Engineer: The target is a CHRD domain-containing protein from Dactylosporangium.

Target sequence: MRTVLTAAAALVVGATTGVTPAAAAPAPRSVSLSAYLSGAQEVPKGKGDPDATGIALLQLHRDGRLCYVLRVRNVGGDIDAAHLHRGRPGKNGPVSAPLAAPVWSGSVAACTRVGDRLAWRLRDDPERYYVNVHSSAYPDGALRGQLHRT

Starting minibinder sequence: SFDKNNPEEREKAILAKVRRIIAEVAEFDDVETTIALAKSDYDSFSPEAKELLKSLLERNPKVSVEVVDDSELQ

Analyst: All structures and binding effects here come from computation rather than measurement.

Engineer: What does N6->L in the binder do to its affinity for the target?

Analyst: It lowers the predicted affinity, so the starting design remains the incumbent. Neither asparagine nor leucine keeps in contact with the target from this loop position, so the contacts don't explain the loss.

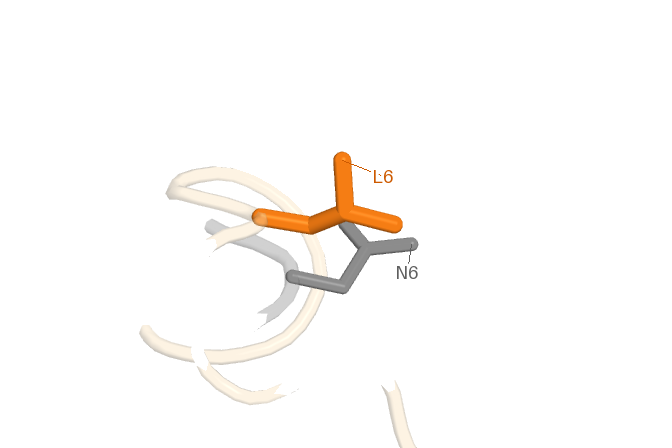
Close-up of N6->L, with the old side chain gray and the new one orange; target residues, blue when shown, are too distant to appear. Only one of the repeated predictions is pictured each time, with dashes for its possible hydrogen bonds; the discussion ignores those that don't recur across predictions.

Engineer: Does R10->S weaken or strengthen the association?

Analyst: It is predicted to strengthen it, and this design becomes the incumbent. Arginine in the binder's first helix rests against target W104, whereas serine has no lasting contact. The binder shifts, bringing its K17 against target W104, its R20 against D80 and its I21 against A100. Meanwhile binder K4 leaves target W104, and binder I21 and E24 stop packing against P98. The benefit may come from this resettling, or from removing a charge beside the tryptophan.

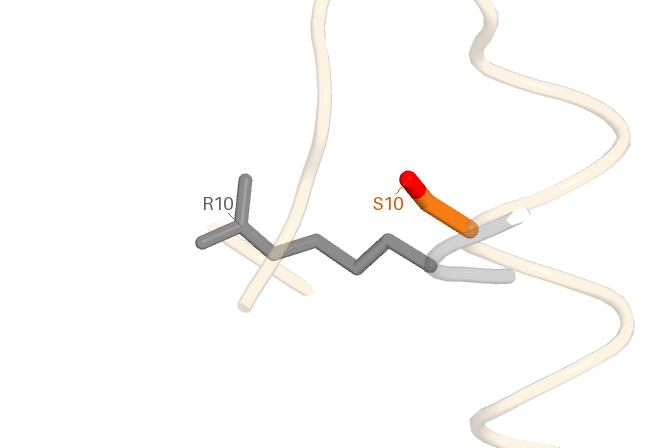
R10->S, with the old binder laid onto the new pose and no target residue near enough to draw.

Engineer: In which direction does F28->I push binding?

Analyst: Sharply downward in the prediction, so F28 stays. From a binder loop, its ring lies against target V95, A97 and P98. With isoleucine, the binder can no longer be placed reliably. Both residues are hydrophobic, which suggests that this patch needs the reach or flat face of the ring.

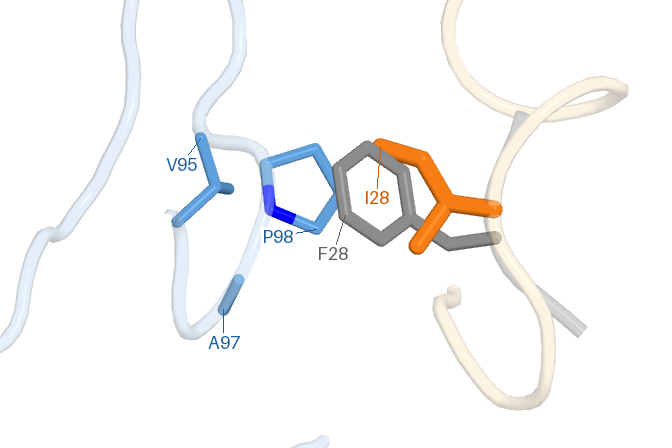
F28->I, with the variant laid onto the earlier pose beside target V95, A97 and P98.

Engineer: What does T34->V do to affinity?

Analyst: It greatly lowers the expected affinity, and T34 is kept. This residue in the binder's first strand forms a backbone-to-backbone hydrogen bond with target C111, while the valine design finds no convincing binding arrangement. Valine has the same backbone groups, so that contact alone doesn't explain the drop. Threonine's hydroxyl, which valine replaces with a methyl, may help hold the strand in position.

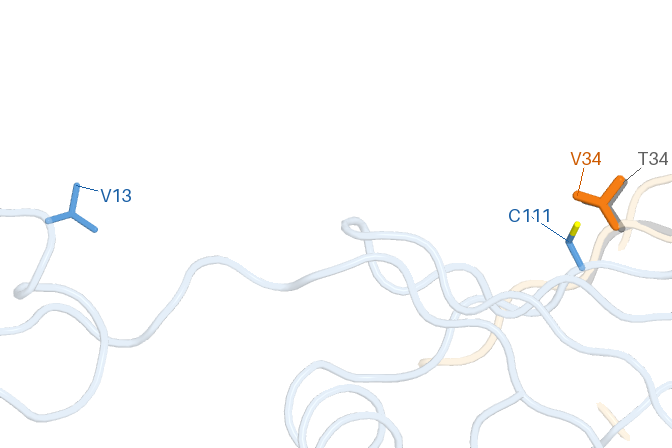
T34->V, shown with target V13 and C111.

Engineer: Does S71->T weaken or strengthen the association?

Analyst: It weakens the modelled association, so the incumbent stands. The mutation adds a methyl in the loop near the binder's C terminus. Neither residue engages the target steadily, leaving the cause unclear.

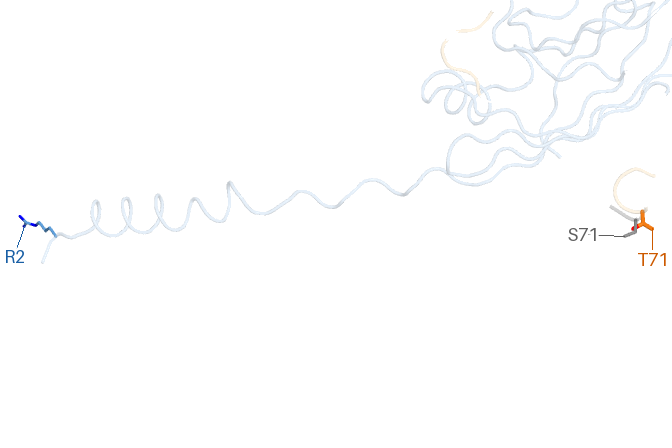
S71->T, shown with target R2.

Engineer: Which way does K17->M push binding?

Analyst: Strongly upward, by prediction, and it joins R10->S in the incumbent. Lysine in the first helix lies against target V103 and W104, while methionine covers A100, A101 and V103. The pose shifts too. Binder F2 and I14 meet target W104, binder I21 trades target A100 and W104 for P98, and binder R20 leaves target D80. This target loop is largely nonpolar, so it plausibly prefers a long, neutral side chain to a charged one that is costly to shield from water.

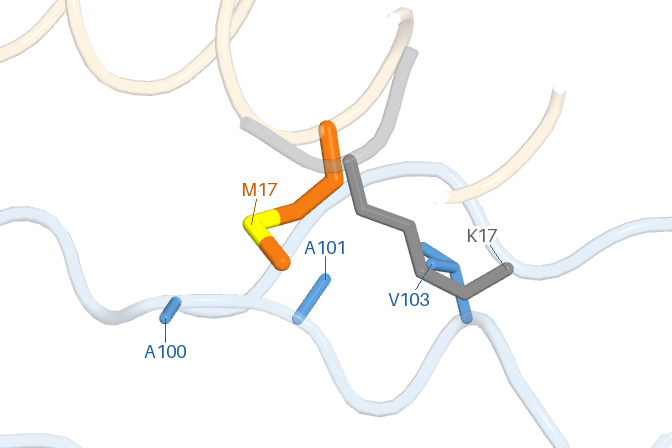
K17->M, with the old binder laid onto the new pose beside target A100, A101 and V103.

Engineer: How does D3->F affect affinity?

Analyst: Predicted affinity holds steady, and the mutation is not kept. Aspartate in the binder's N-terminal loop only grazes target W104, whereas phenylalanine settles against V103 and W104. The added nonpolar contact brings no clear benefit.

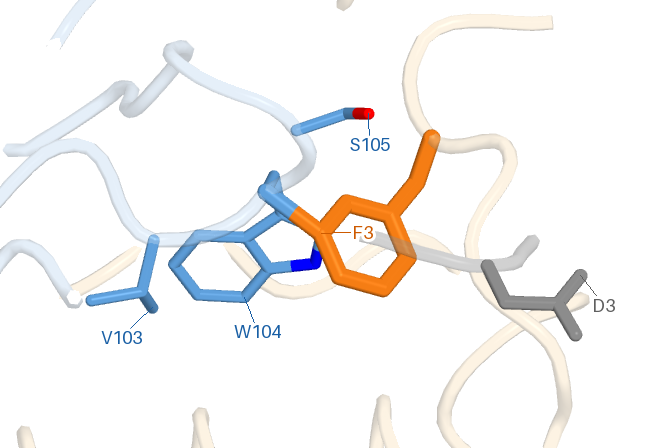
D3->F, with the old binder laid onto the new pose beside target V103, W104 and S105.

Engineer: Does D3->E weaken or strengthen the association?

Analyst: It does neither in the prediction, so D3 stays. The longer acid exchanges a glancing contact with target W104 for one with S105, and binder D30 gains contact with target G115. Position 3 seems to contribute little, whether acidic or aromatic.

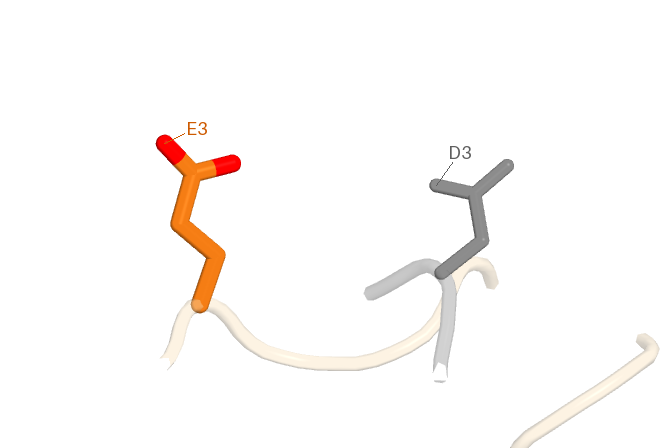
D3->E, with the old binder laid onto the new pose and no target residue within drawing range.

Engineer: In which direction does A26->G move binding?

Analyst: Nowhere; computed binding stays put, as does the incumbent. Neither residue has a stable target contact from this spot in the first helix. Glycine tends to destabilize helices, but no cost is apparent here.

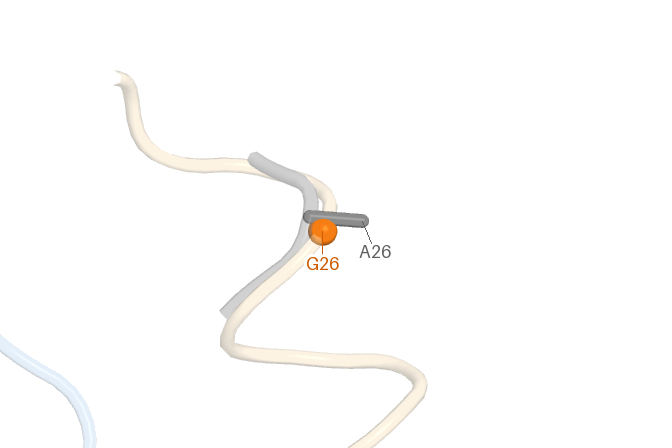
A26->G, with no target residue close enough to show.

Engineer: What does A13->W do to affinity?

Analyst: Nothing meaningful is predicted, so A13 remains. Alanine in the first helix touches target V103, and tryptophan extends to D78 and W104 as well. Binder F2 picks up target G106, but binder M17 loses A101. The gains and the loss may offset each other.

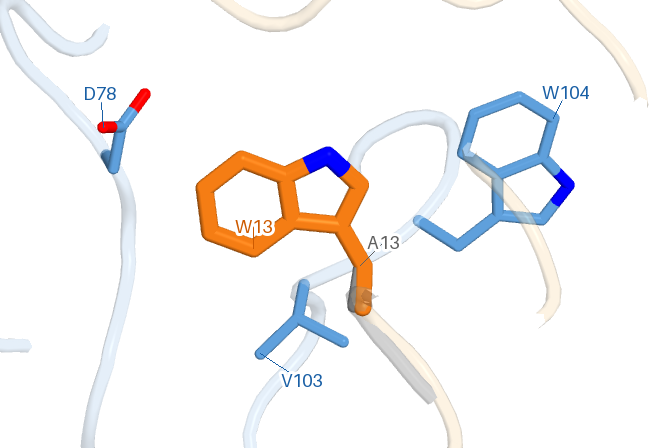
A13->W, shown with target D78, V103 and W104.

Engineer: Does L73->M loosen or tighten the association?

Analyst: Neither, as modelled, and L73 is retained. Leucine in the binder's tail brushes target R71 and A109, while methionine brushes only A109. Binder D30 also meets target G115. With such light contact, swapping one nonpolar side chain for another probably matters little.

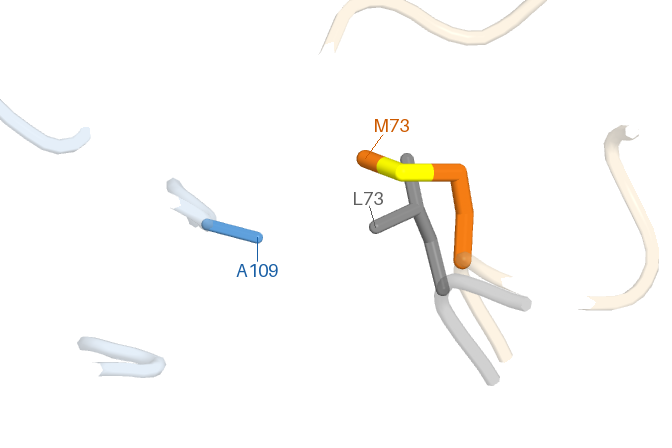
L73->M, shown with target A109.

Engineer: Which way does F2->M push binding?

Analyst: Predicted binding stays level, so the incumbent keeps F2. The ring in the N-terminal loop sits against target W104 and S105. Methionine sits against V103 and S105 and adds a backbone hydrogen bond to S105, while binder F28 gains target V95. These appear to be comparable ways of covering the same target loop.

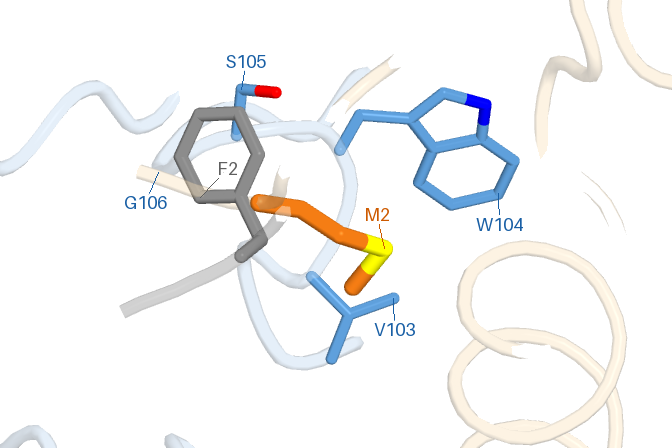
F2->M, shown with target V103, W104, S105 and G106.

Engineer: What does T33->I do to affinity?

Analyst: Expected affinity is about the same, and T33 stays. Threonine in the binder's first strand hydrogen-bonds to target T112. Isoleucine gives up that bond and packs against T112 and P98, while binder I21 loses contact with target P98 and L99. The new packing may simply make up for what is lost.

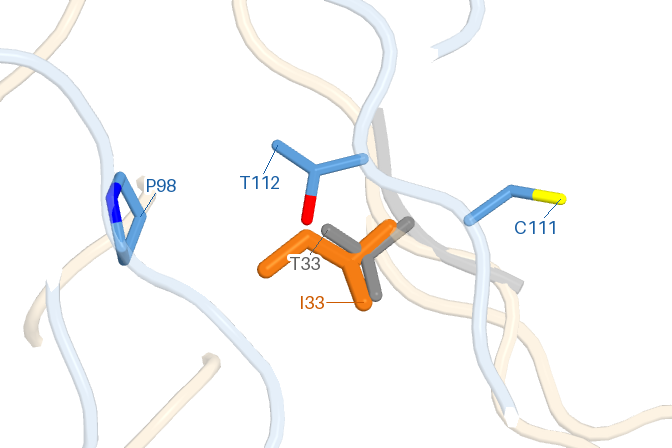
T33->I, shown with target P98, C111 and T112.

Engineer: Does F2->Y weaken or strengthen the association?

Analyst: It is predicted to do neither, and is not carried forward. Tyrosine keeps phenylalanine's contact with target W104 but loses the one with S105. Since methionine also serves, binder position 2 seems to accept various large, mostly nonpolar side chains.

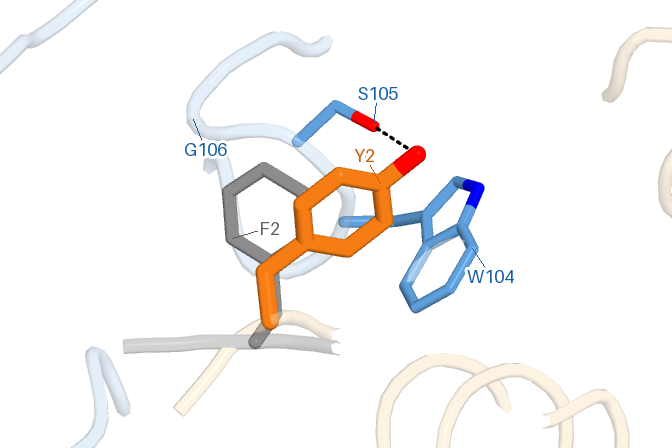
F2->Y, shown with target W104, S105 and G106.

Engineer: In which direction does S10->M push binding?

Analyst: Upward in the prediction, making this design the incumbent. In the pose adopted since K17->M, binder S10 already touches target W104, and methionine keeps that partner. Its longer, nonpolar side chain probably covers the indole ring better, without the charge that the original arginine brought.

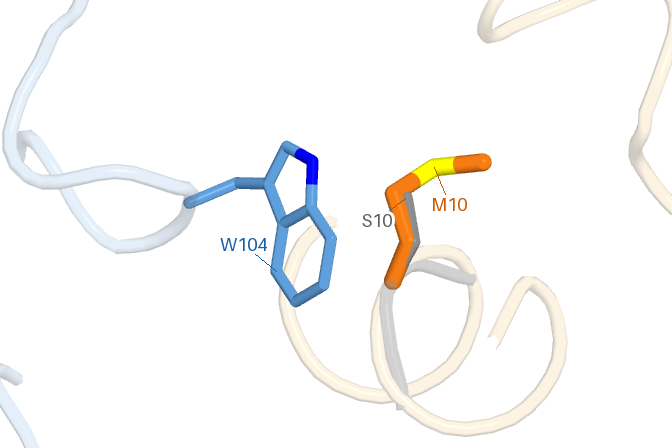
S10->M, shown with target W104.

Engineer: What does M17->Q do to affinity?

Analyst: Computed affinity holds steady, so M17 stays. Glutamine lies against the same target residues, A100, A101 and V103, and hydrogen-bonds to the A101 backbone. Binder R20 gains contact with target A81 and a hydrogen bond to the L99 backbone, while binder I21 loses target P98 and L99. That a polar residue matches methionine suggests lysine's drawback is mainly its charge.

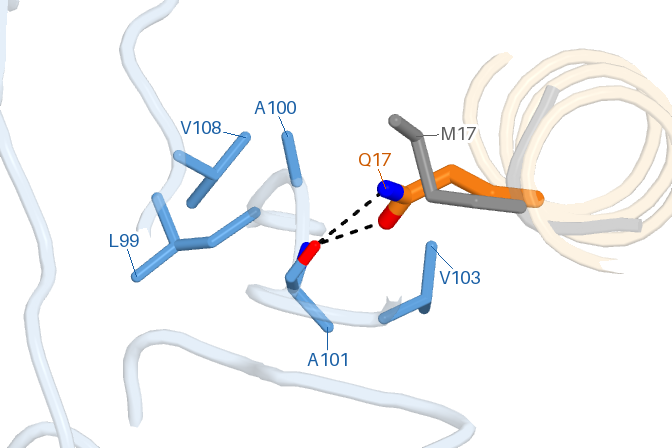
M17->Q, shown with target L99, A100, A101, V103 and V108.

Engineer: Which design is best overall?

Analyst: The one carrying R10->M/K17->M, with position 10 reached by way of serine. It is predicted to bind far better than the start, and its interface is modelled with confidence.

Final sequence: SFDKNNPEEMEKAILAMVRRIIAEVAEFDDVETTIALAKSDYDSFSPEAKELLKSLLERNPKVSVEVVDDSELQ

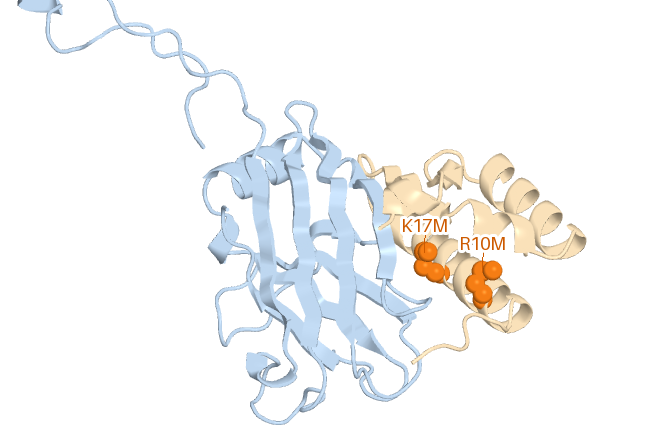
The whole final complex, with the target pale blue, the binder pale orange and the side chains that differ from the start as orange spheres.

Engineer: What does this target want from a binder?

Analyst: The predictions favor a paired strand alongside a largely nonpolar helix face. Binder E32, T34 and A36 form backbone hydrogen bonds with target R113, C111 and A109. Binder M10, A13, I14, M17 and I21 cover the target stretch from P98 to W104, helped by binder F2. Binder F28 lies over target S96, A97 and P98, and binder E24 hydrogen-bonds to target H83.

For the binder's side chains, they favor methionine at 10, a long neutral residue such as methionine or glutamine at 17, phenylalanine at 28 and threonine at 34. Positions 2, 3, 13, 26, 33 and 73 tolerate the replacements tried, but extra bulk or contact there earns no clear gain. The predictions argue against the positively charged R10 and K17, against N6->L and S71->T despite their lack of steady target contact, and strongly against the seemingly mild F28->I and T34->V.